# Designing a minibinder against a bacterial DUF4303 domain-containing protein

Target sequence: MNWTEFEKKYNFENTVFDLTNQSLDLLSKSEFADKIFQSFAFNCQWRGSISLSFDTDIEVDLRKKGYYPPDWTNELIETEIADIGELWKDKYQTIEMAFDEMIENTDDYDFIDEFSSGFLNSLRRVMVRLESSKAFEKIKTTNNFWTLVTQVDADTDDEEELLDKVRKEYK

Starting minibinder: SGEPSKYVVFIKVVAYAPGGRPVVMLNVNMVLEARSEEEAAEKVEEEVREAEEEVVRQLREMGEDPNQVLKVYIDIYKKRPR

The two are predicted to dock like this:
């Protein structure tokens, strides 16, 4: 099963979109309700995982400093807001299990690379969809609100370019 | 030195039934505070032990063999102060 078939079978993009919208709702009702956010990332510690990363230290120019999610103030928001953590555990764990089964059942490195690339591209499409649907209006953001899709060991320079490419395709 | 550091920890527990497919039973991320790498390692070992015990309980509740082989994946790094 390739990534396109996996995405369709598990309704991956719609599921992540809905979970992120619900997470933003929960964030807006949390102790962070009055915080101003300057960034958000889908932060993937390993293949198939998703953590939600935010930064609230708006006096710091993250791009100028070269600060990516490990340097952000709220690298794992789902560990700070239990309802968000529970939401993702309840709804995303099955998809993550299915992802791991696809990777563990093959020695084909070309397949693994293409499948993982598809996963990140799907997250980029979800991010653009969140932007286009004004999902981030649920929280207080800076004018230059910075969104990213990141994975450990991925080239971070490529990530901004790849996300911009997806943005242009949707407009 | 005197101040505790933050450590970002990811724990994944995968169960392997005889002749069965691997099943991710638990995926946990957390932030731990510790004054040394030794203390951080001790806290992670405790979290891993608790995670394994939880998986065994879940397998029993599901009616599965609780003696399945468990594989634990751990990723840990020290978060820099800003």
């Amino acid at each position: 099963m390739n990534w396109t078939e996996f995405e369709k079978k598990y309704n991956f993009e719609n599921t992540v979109f809905d979970l992120t919208n619900q997470s933003l709702d929960l964030l807006s009702k949390s102790e962070f309700a009055d915080k101003i956010f300057q960034s958000f990332a889908f932060n993937c510690q390993w293949r198939g995982s998703i953590s939600l990363s935010f930064d609230t230290d708006i006096e710091v120019d993250l791009r100028k400093k070269g600060y990516y999610p490990p340097d952000w103030t709220n690298e794992l928001i789902e560990t700070e807001i239990a309802d968000i953590g529970e939401l993702w555990k309840d709804k995303y764990q099955t998809i993550e299990m299915a992802f791991d089964e696809m990777i563990e059942n093959t020695d084909d490195y070309d397949f693994i690379d293409e499948f993982s690339s598809g996963f990140l591209n799907s997250l980029r499409r979800v991010m653009v969809r969140l932007e286009s649907s004004k999902a981030f209006e649920k929280i207080k953001t800076t004018n230059n609100f910075w969104t990213l899709v990141t994975q450990v060991d991925a080239d971070t320079d490529d990530e901004e370019e790849l996300l911009d490419k997806v943005r242009k395709e949707y407009k | 030195s005197g101040e505790p550091s933050k450590y970002v920890v990811f724990i994944k527990v995968v169960a392997y039934a005889p002749g069965g497919r691997p099943v991710v039973m638990l995926n946990v991320n957390m932030v731990l505070e510790a004054r040394s790498e030794e203390e951080a390692a001790e806290k992670v070992e405790e979290e891993v032990r608790e995670a394994e015990e939880e998986v065994v309980r879940q397998l029993r509740e599901m009616g599965e063999d609780p003696n399945q082989v468990l594989k634990v994946y751990i990723d840990i790094y020290k978060k820099r102060p800003r």

All structures and binding effects here are model predictions, and experiments might show something different.

## N67S

Problem: What does shortening a polar side chain in a binder loop do?

Solution: Predicted binding is much stronger, and this variant becomes the current lead. Neither Asn67 nor Ser67 keeps contact with the target. Elsewhere, binder Tyr16, Pro22 and Met25 settle against target Glu104, Glu101 and Glu96, respectively, while binder Asn29 loses its hydrogen bond to target Ser51. Any benefit is probably indirect.

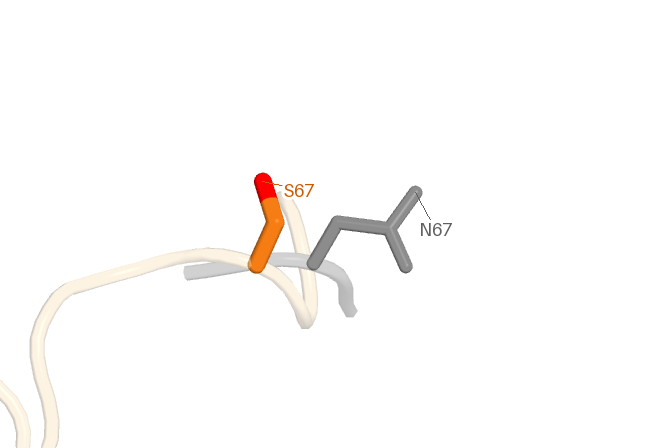
N67S, with no target residue near enough to draw; close-ups show old side chains in gray, new ones in orange and target residues in blue. Only one of the repeated predictions is pictured each time, with dashes for its possible hydrogen bonds; the text follows the consensus of the predictions, so the two can differ.

## I74V, D75N, K79E, R80E

Problem: How does the binder fare with its third strand altered and the following loop made acidic?

Solution: These replacements are expected to reduce affinity sharply, and the variant cannot be placed reliably. In the current lead, Lys79 and Arg80 form salt bridges with target Glu75 and Asp71, so glutamates would plausibly be repelled. Binder Asp75's hydrogen bond to target Gln45 and Ile74's slight contact with target Trp46 may also suffer.

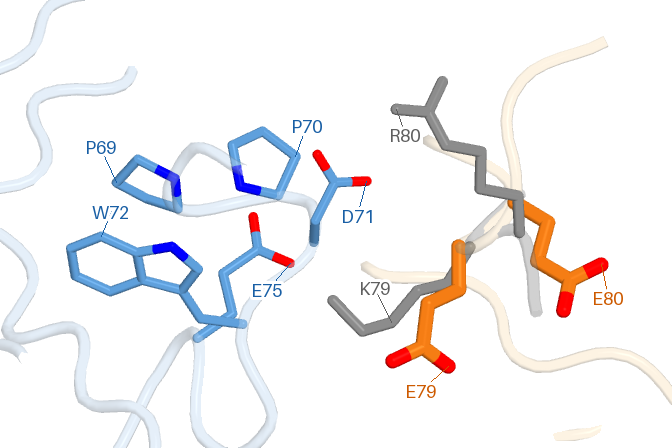
K79E and R80E, overlaid on the earlier pose, near target Asp71 and Glu75.

## R21F, L26Y, M30P, R82G

Problem: What follows from changing the second strand and the terminal arginine?

Solution: The set is predicted to be strongly deleterious, leaving no trustworthy complex. Glycine cannot reproduce binder Arg82's salt bridges to target Asp55 and Asp57, and proline may disrupt the strand. Binder Arg21 had rested against target Glu101, while Leu26 had no lasting contact. No single cause is isolated.

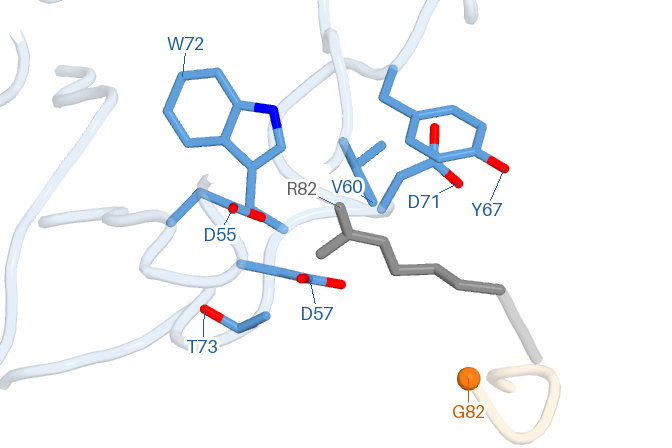
R82G, overlaid on the earlier pose, near target Asp55, Asp57 and Tyr67.

## V8M

Problem: Does a longer hydrophobic side chain suit this first-strand position?

Solution: Methionine is predicted to impair binding severely, and the binder's placement becomes uncertain. Binder Val8 lies against target Glu75. Its compact, branched shape favors strands and may fit where a longer chain cannot.

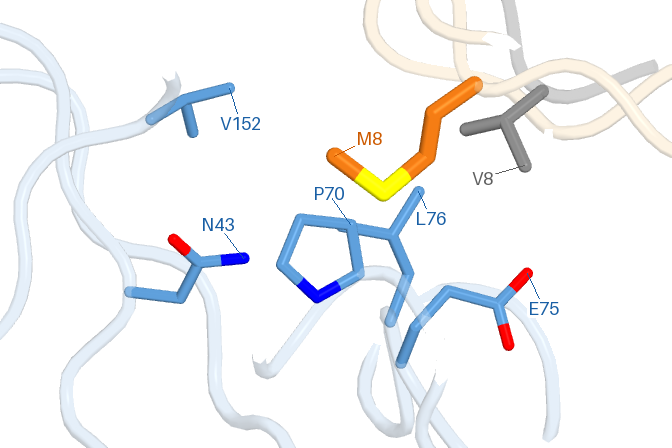
V8M among target Pro70, Glu75 and Leu76.

## F10V, V24Q, Y77F, K79R

Problem: What happens when replacements span all three strands and the terminal loop?

Solution: The combination is predicted to be neutral, so the current lead stays. Binder Val10 keeps target Gln45 but loses Trp46 and Leu76. Binder Phe77 and Arg79 give up polar contacts with target Glu75, though Arg79 still reaches the backbone of target Pro70 and Trp72. Binder Gln24 adds a hydrogen bond to target Gln93, so gains may offset losses.

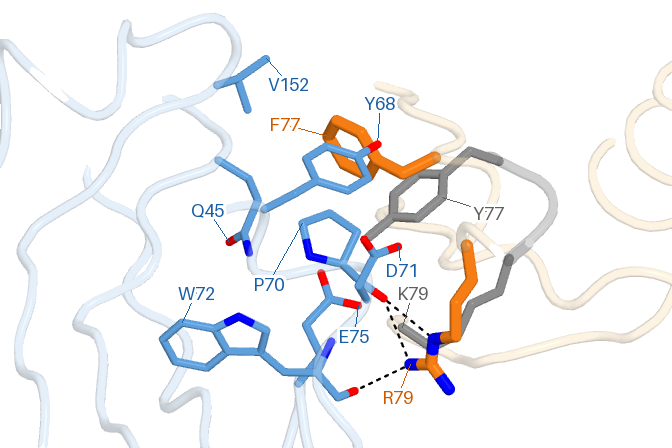
K79R and Y77F near target Pro70, Asp71, Trp72 and Glu75.

## D75Y

Problem: How does an aromatic ring compare with aspartate on the third strand?

Solution: Tyrosine is expected to enhance affinity, and the variant takes over as the current lead. Binder Asp75 hydrogen-bonded to target Gln45 and touched Trp46. Tyr75 keeps the tryptophan contact, reaches target Val152 and hydrogen-bonds to target Asp153. The broader contact may explain the gain.

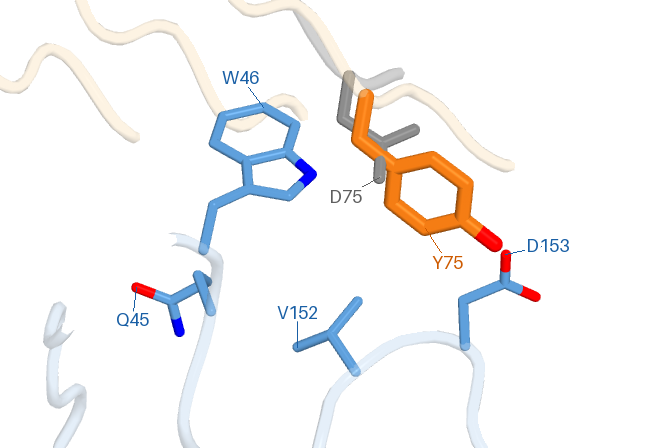
D75Y among target Gln45, Trp46, Val152 and Asp153.

## N27L, M30T, K71Y, K79L

Problem: What if an asparagine and two lysines become more hydrophobic, while a methionine becomes threonine?

Solution: Predicted binding is far weaker, with no dependable binding arrangement. In the current lead, Asn27 hydrogen-bonds to target Glu96, while Lys71 and Lys79 pair with target Glu104 and Glu75. The replacements probably leave these acids without good partners. Binder Met30 only grazed target Leu76.

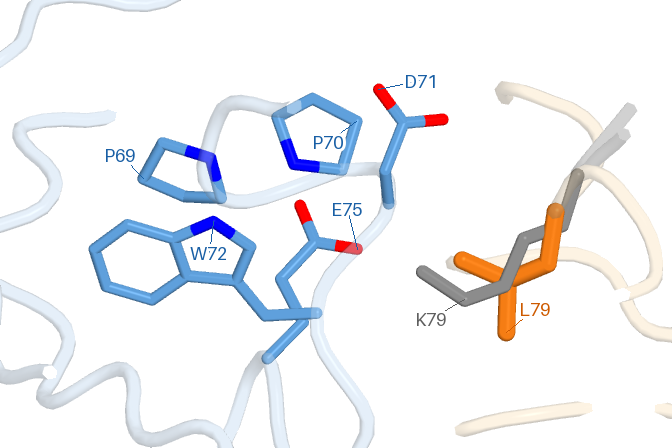
K79L, overlaid on the earlier pose, near target Pro70, Trp72 and Glu75.

## A40L, Q68L, Y73F, Y75D

Problem: What comes of restoring aspartate while making a helix, a loop and a strand more hydrophobic?

Solution: Together these are predicted to improve binding, giving a new current lead. Binder positions 40 and 68 make no lasting target contact before or after. Binder Phe73 keeps target Arg47 but loses Trp46, and Asp75 retains target Trp46 and Val152 but loses Asp153. Elsewhere, binder Val8 gains target Pro70 and Leu76. Since tyrosine at 75 was favored on its own, the other replacements may supply the gain, but the contacts do not settle this.

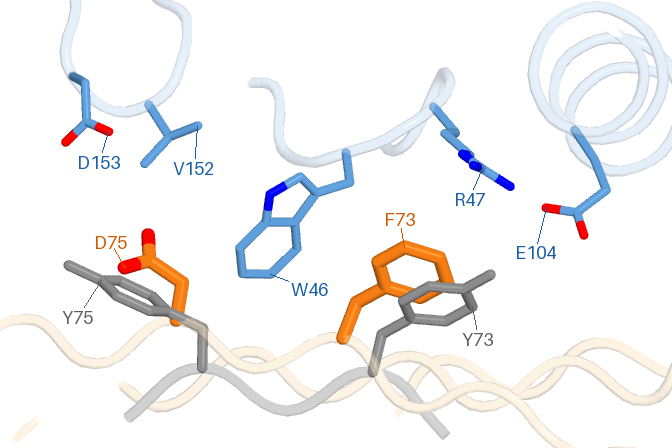
Y75D and Y73F near target Trp46, Arg47, Val152 and Asp153.

## R21K

Problem: Does it matter which basic residue occupies this second-strand position?

Solution: Predicted binding is essentially unchanged, and lysine is not kept. Binder Arg21 rests against target Glu101, whereas Lys21 forms a salt bridge with it. Either positive side chain seems to suit this acidic neighbor.

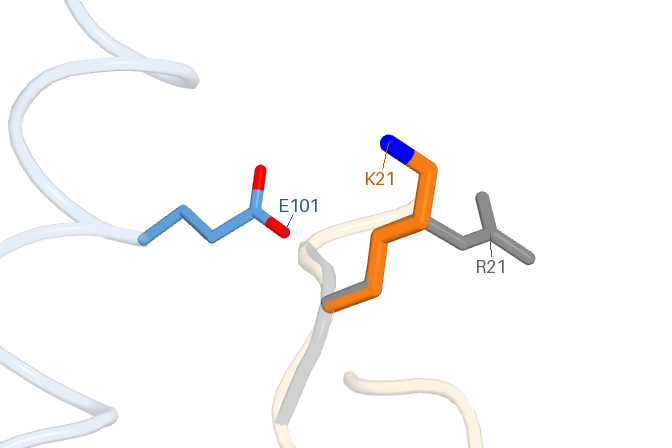
R21K beside target Glu101.

## K12Q, G19S, R21E, R82I

Problem: What is the effect of replacing three basic residues and a loop glycine?

Solution: This variant is expected to reduce affinity and is dropped. Binder Gln12 hydrogen-bonds to target Arg47 and Glu96 but lacks lysine's salt bridge to the latter. Binder Glu21 brings like charge near target Glu101, and Ile82 abandons target Asp55 and Asp57. Binder Ser19 loses a marginal contact with target Asn105. Poorer charge matching is the likely cost.

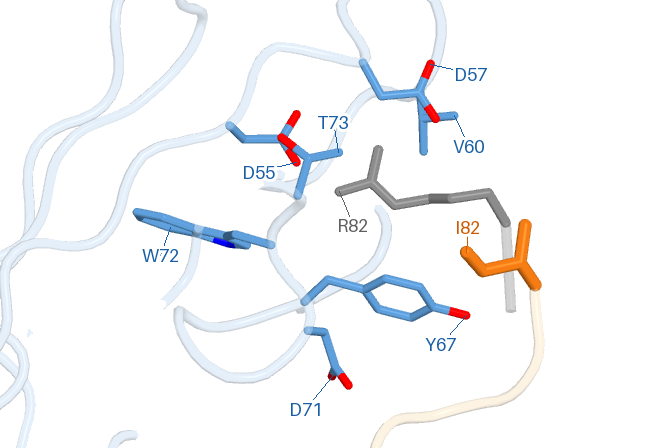
R82I near target Asp55, Asp57 and Tyr67.

## V8I, F73Y, P81F, R82E

Problem: How do slightly larger strand residues combine with an aromatic, acidic tail?

Solution: The combination is predicted to be deleterious, so the current lead stands. Binder Ile8 and Tyr73 keep their predecessors' contacts. Binder Phe81 meets target Lys65 and Asp71 but loses a backbone hydrogen bond to target Tyr67. Binder Glu82 disengages from the target, again suggesting that arginine matters here, though it is not tested alone.

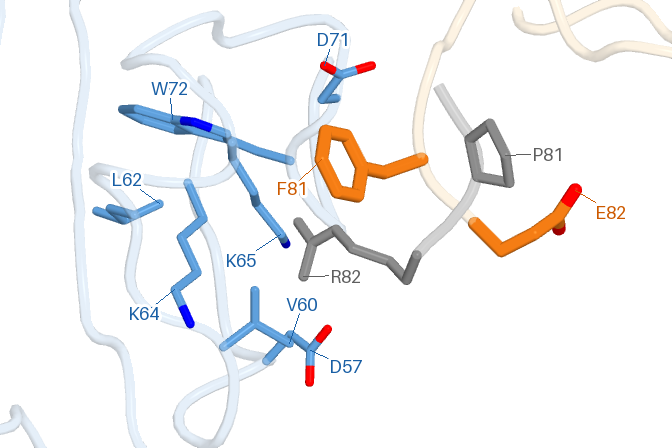
R82E and P81F near target Asp57, Lys65 and Asp71.

## M30V

Problem: What does a shorter, branched side chain do in the second strand?

Solution: Valine is predicted to be neutral and is not adopted. Like binder Met30, it only brushes target Leu76, so this position probably contributes little directly.

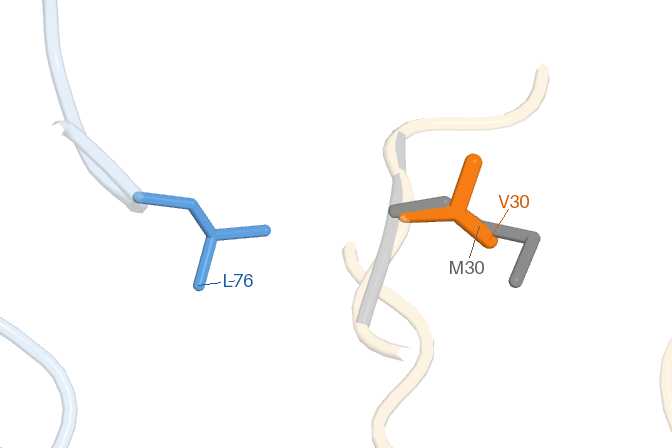
M30V beside target Leu76.

## K12N, Y16K, G20Y, N29L

Problem: How does the binder respond to changes across its first two strands?

Solution: The variant is predicted to impair binding greatly, and no credible pose emerges. In the current lead, Lys12 bonds to target Ser49, Glu96 and the backbone of Trp46 and Arg47, a network asparagine may be too short to span. Binder Tyr16 hydrogen-bonds to target Arg47 and Asp100, Gly20's backbone bonds to target Asn105, and Asn29 touches target Leu76. Disturbing any of these could contribute.

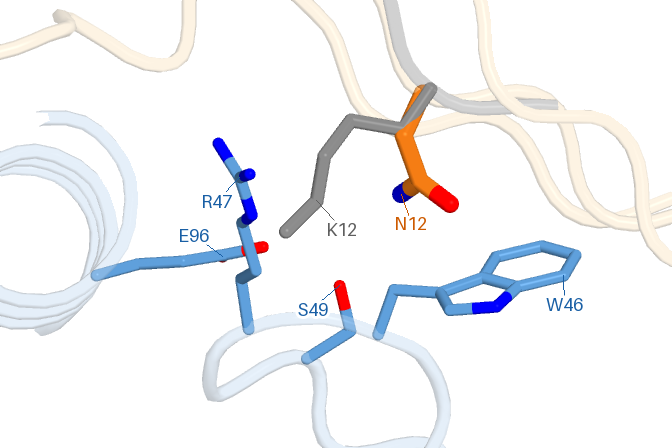
K12N, overlaid on the earlier pose, near target Trp46, Arg47, Ser49 and Glu96.

## F10Y

Problem: What does adding a hydroxyl to this first-strand ring do?

Solution: Little change in affinity is expected, and phenylalanine stays. Binder Tyr10 keeps target Gln45 and trades contact with target Leu76 for a hydrogen bond to Asn43, apparently an even exchange.

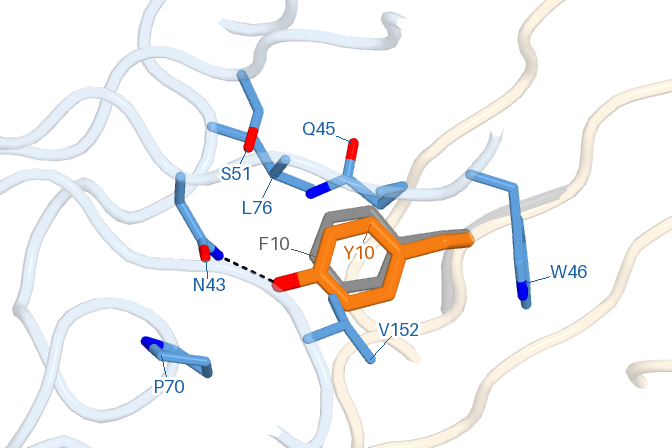
F10Y among target Asn43, Gln45 and Leu76.

## R80H

Problem: How does histidine compare with arginine in the terminal loop?

Solution: Predicted binding is about the same, so arginine remains. Binder His80 still lies against target Tyr67 and Asp71, with a hydrogen bond replacing the Asp71 salt bridge, though the bond to target Gly66's backbone is lost. A full positive charge seems dispensable here.

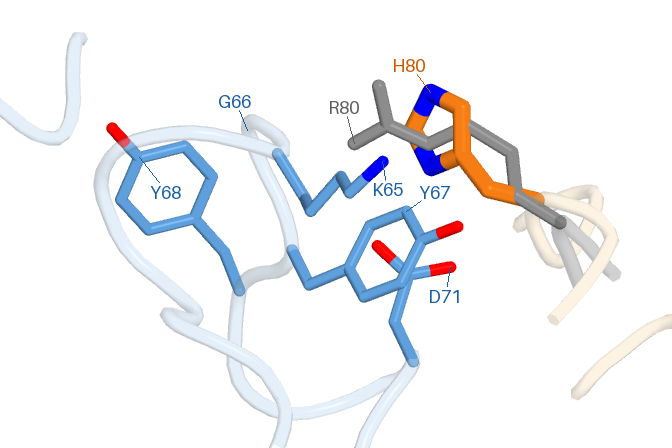
R80H near target Gly66, Tyr67 and Asp71.

## What the target wants from a binder

The best design carries A40L, N67S, Q68L and Y73F, with Asp75 restored, and its predicted binding is much stronger than the starting design's.

Final sequence: SGEPSKYVVFIKVVAYAPGGRPVVMLNVNMVLEARSEEELAEKVEEEVREAEEEVVRQLREMGEDPSLVLKVFIDIYKKRPR

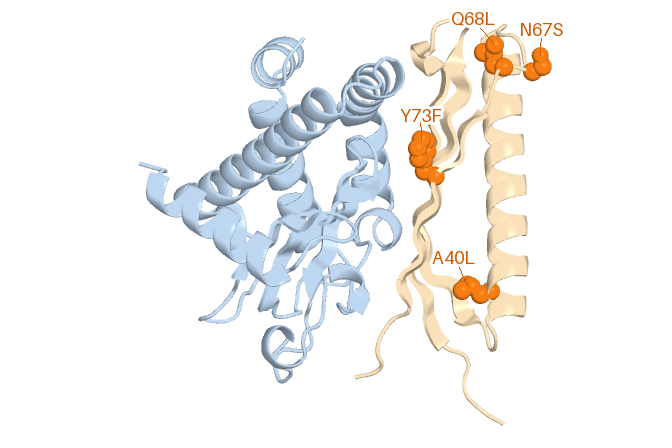
The final complex, with the target pale blue, the binder pale orange and side chains that differ from the start as orange spheres.

The predictions favor basic and hydrogen-bonding side chains facing this acidic surface. Binder Lys12 and Asn27 meet target Glu96, Lys71 meets Glu104, Lys79 meets Glu75, and Arg82 meets Asp55 and Asp57. Binder Tyr16 links target Arg47 and Asp100. Support for these positions comes from contacts and combined replacements. Binder position 21 accepts arginine or lysine, and 80 arginine or histidine.

For packing, the predictions favor compact valine at binder position 8, against target Pro70, Glu75 and Leu76, and accept phenylalanine or tyrosine at 10. Position 75 lies against target Trp46 and Val152, where tyrosine is favored in isolation although the best design has aspartate. Serine is favored at 67, away from the interface.

They disfavor methionine at binder position 8, along with combinations that strip several polar partners from the target's acids or place glutamate at 21, 79, 80 or 82.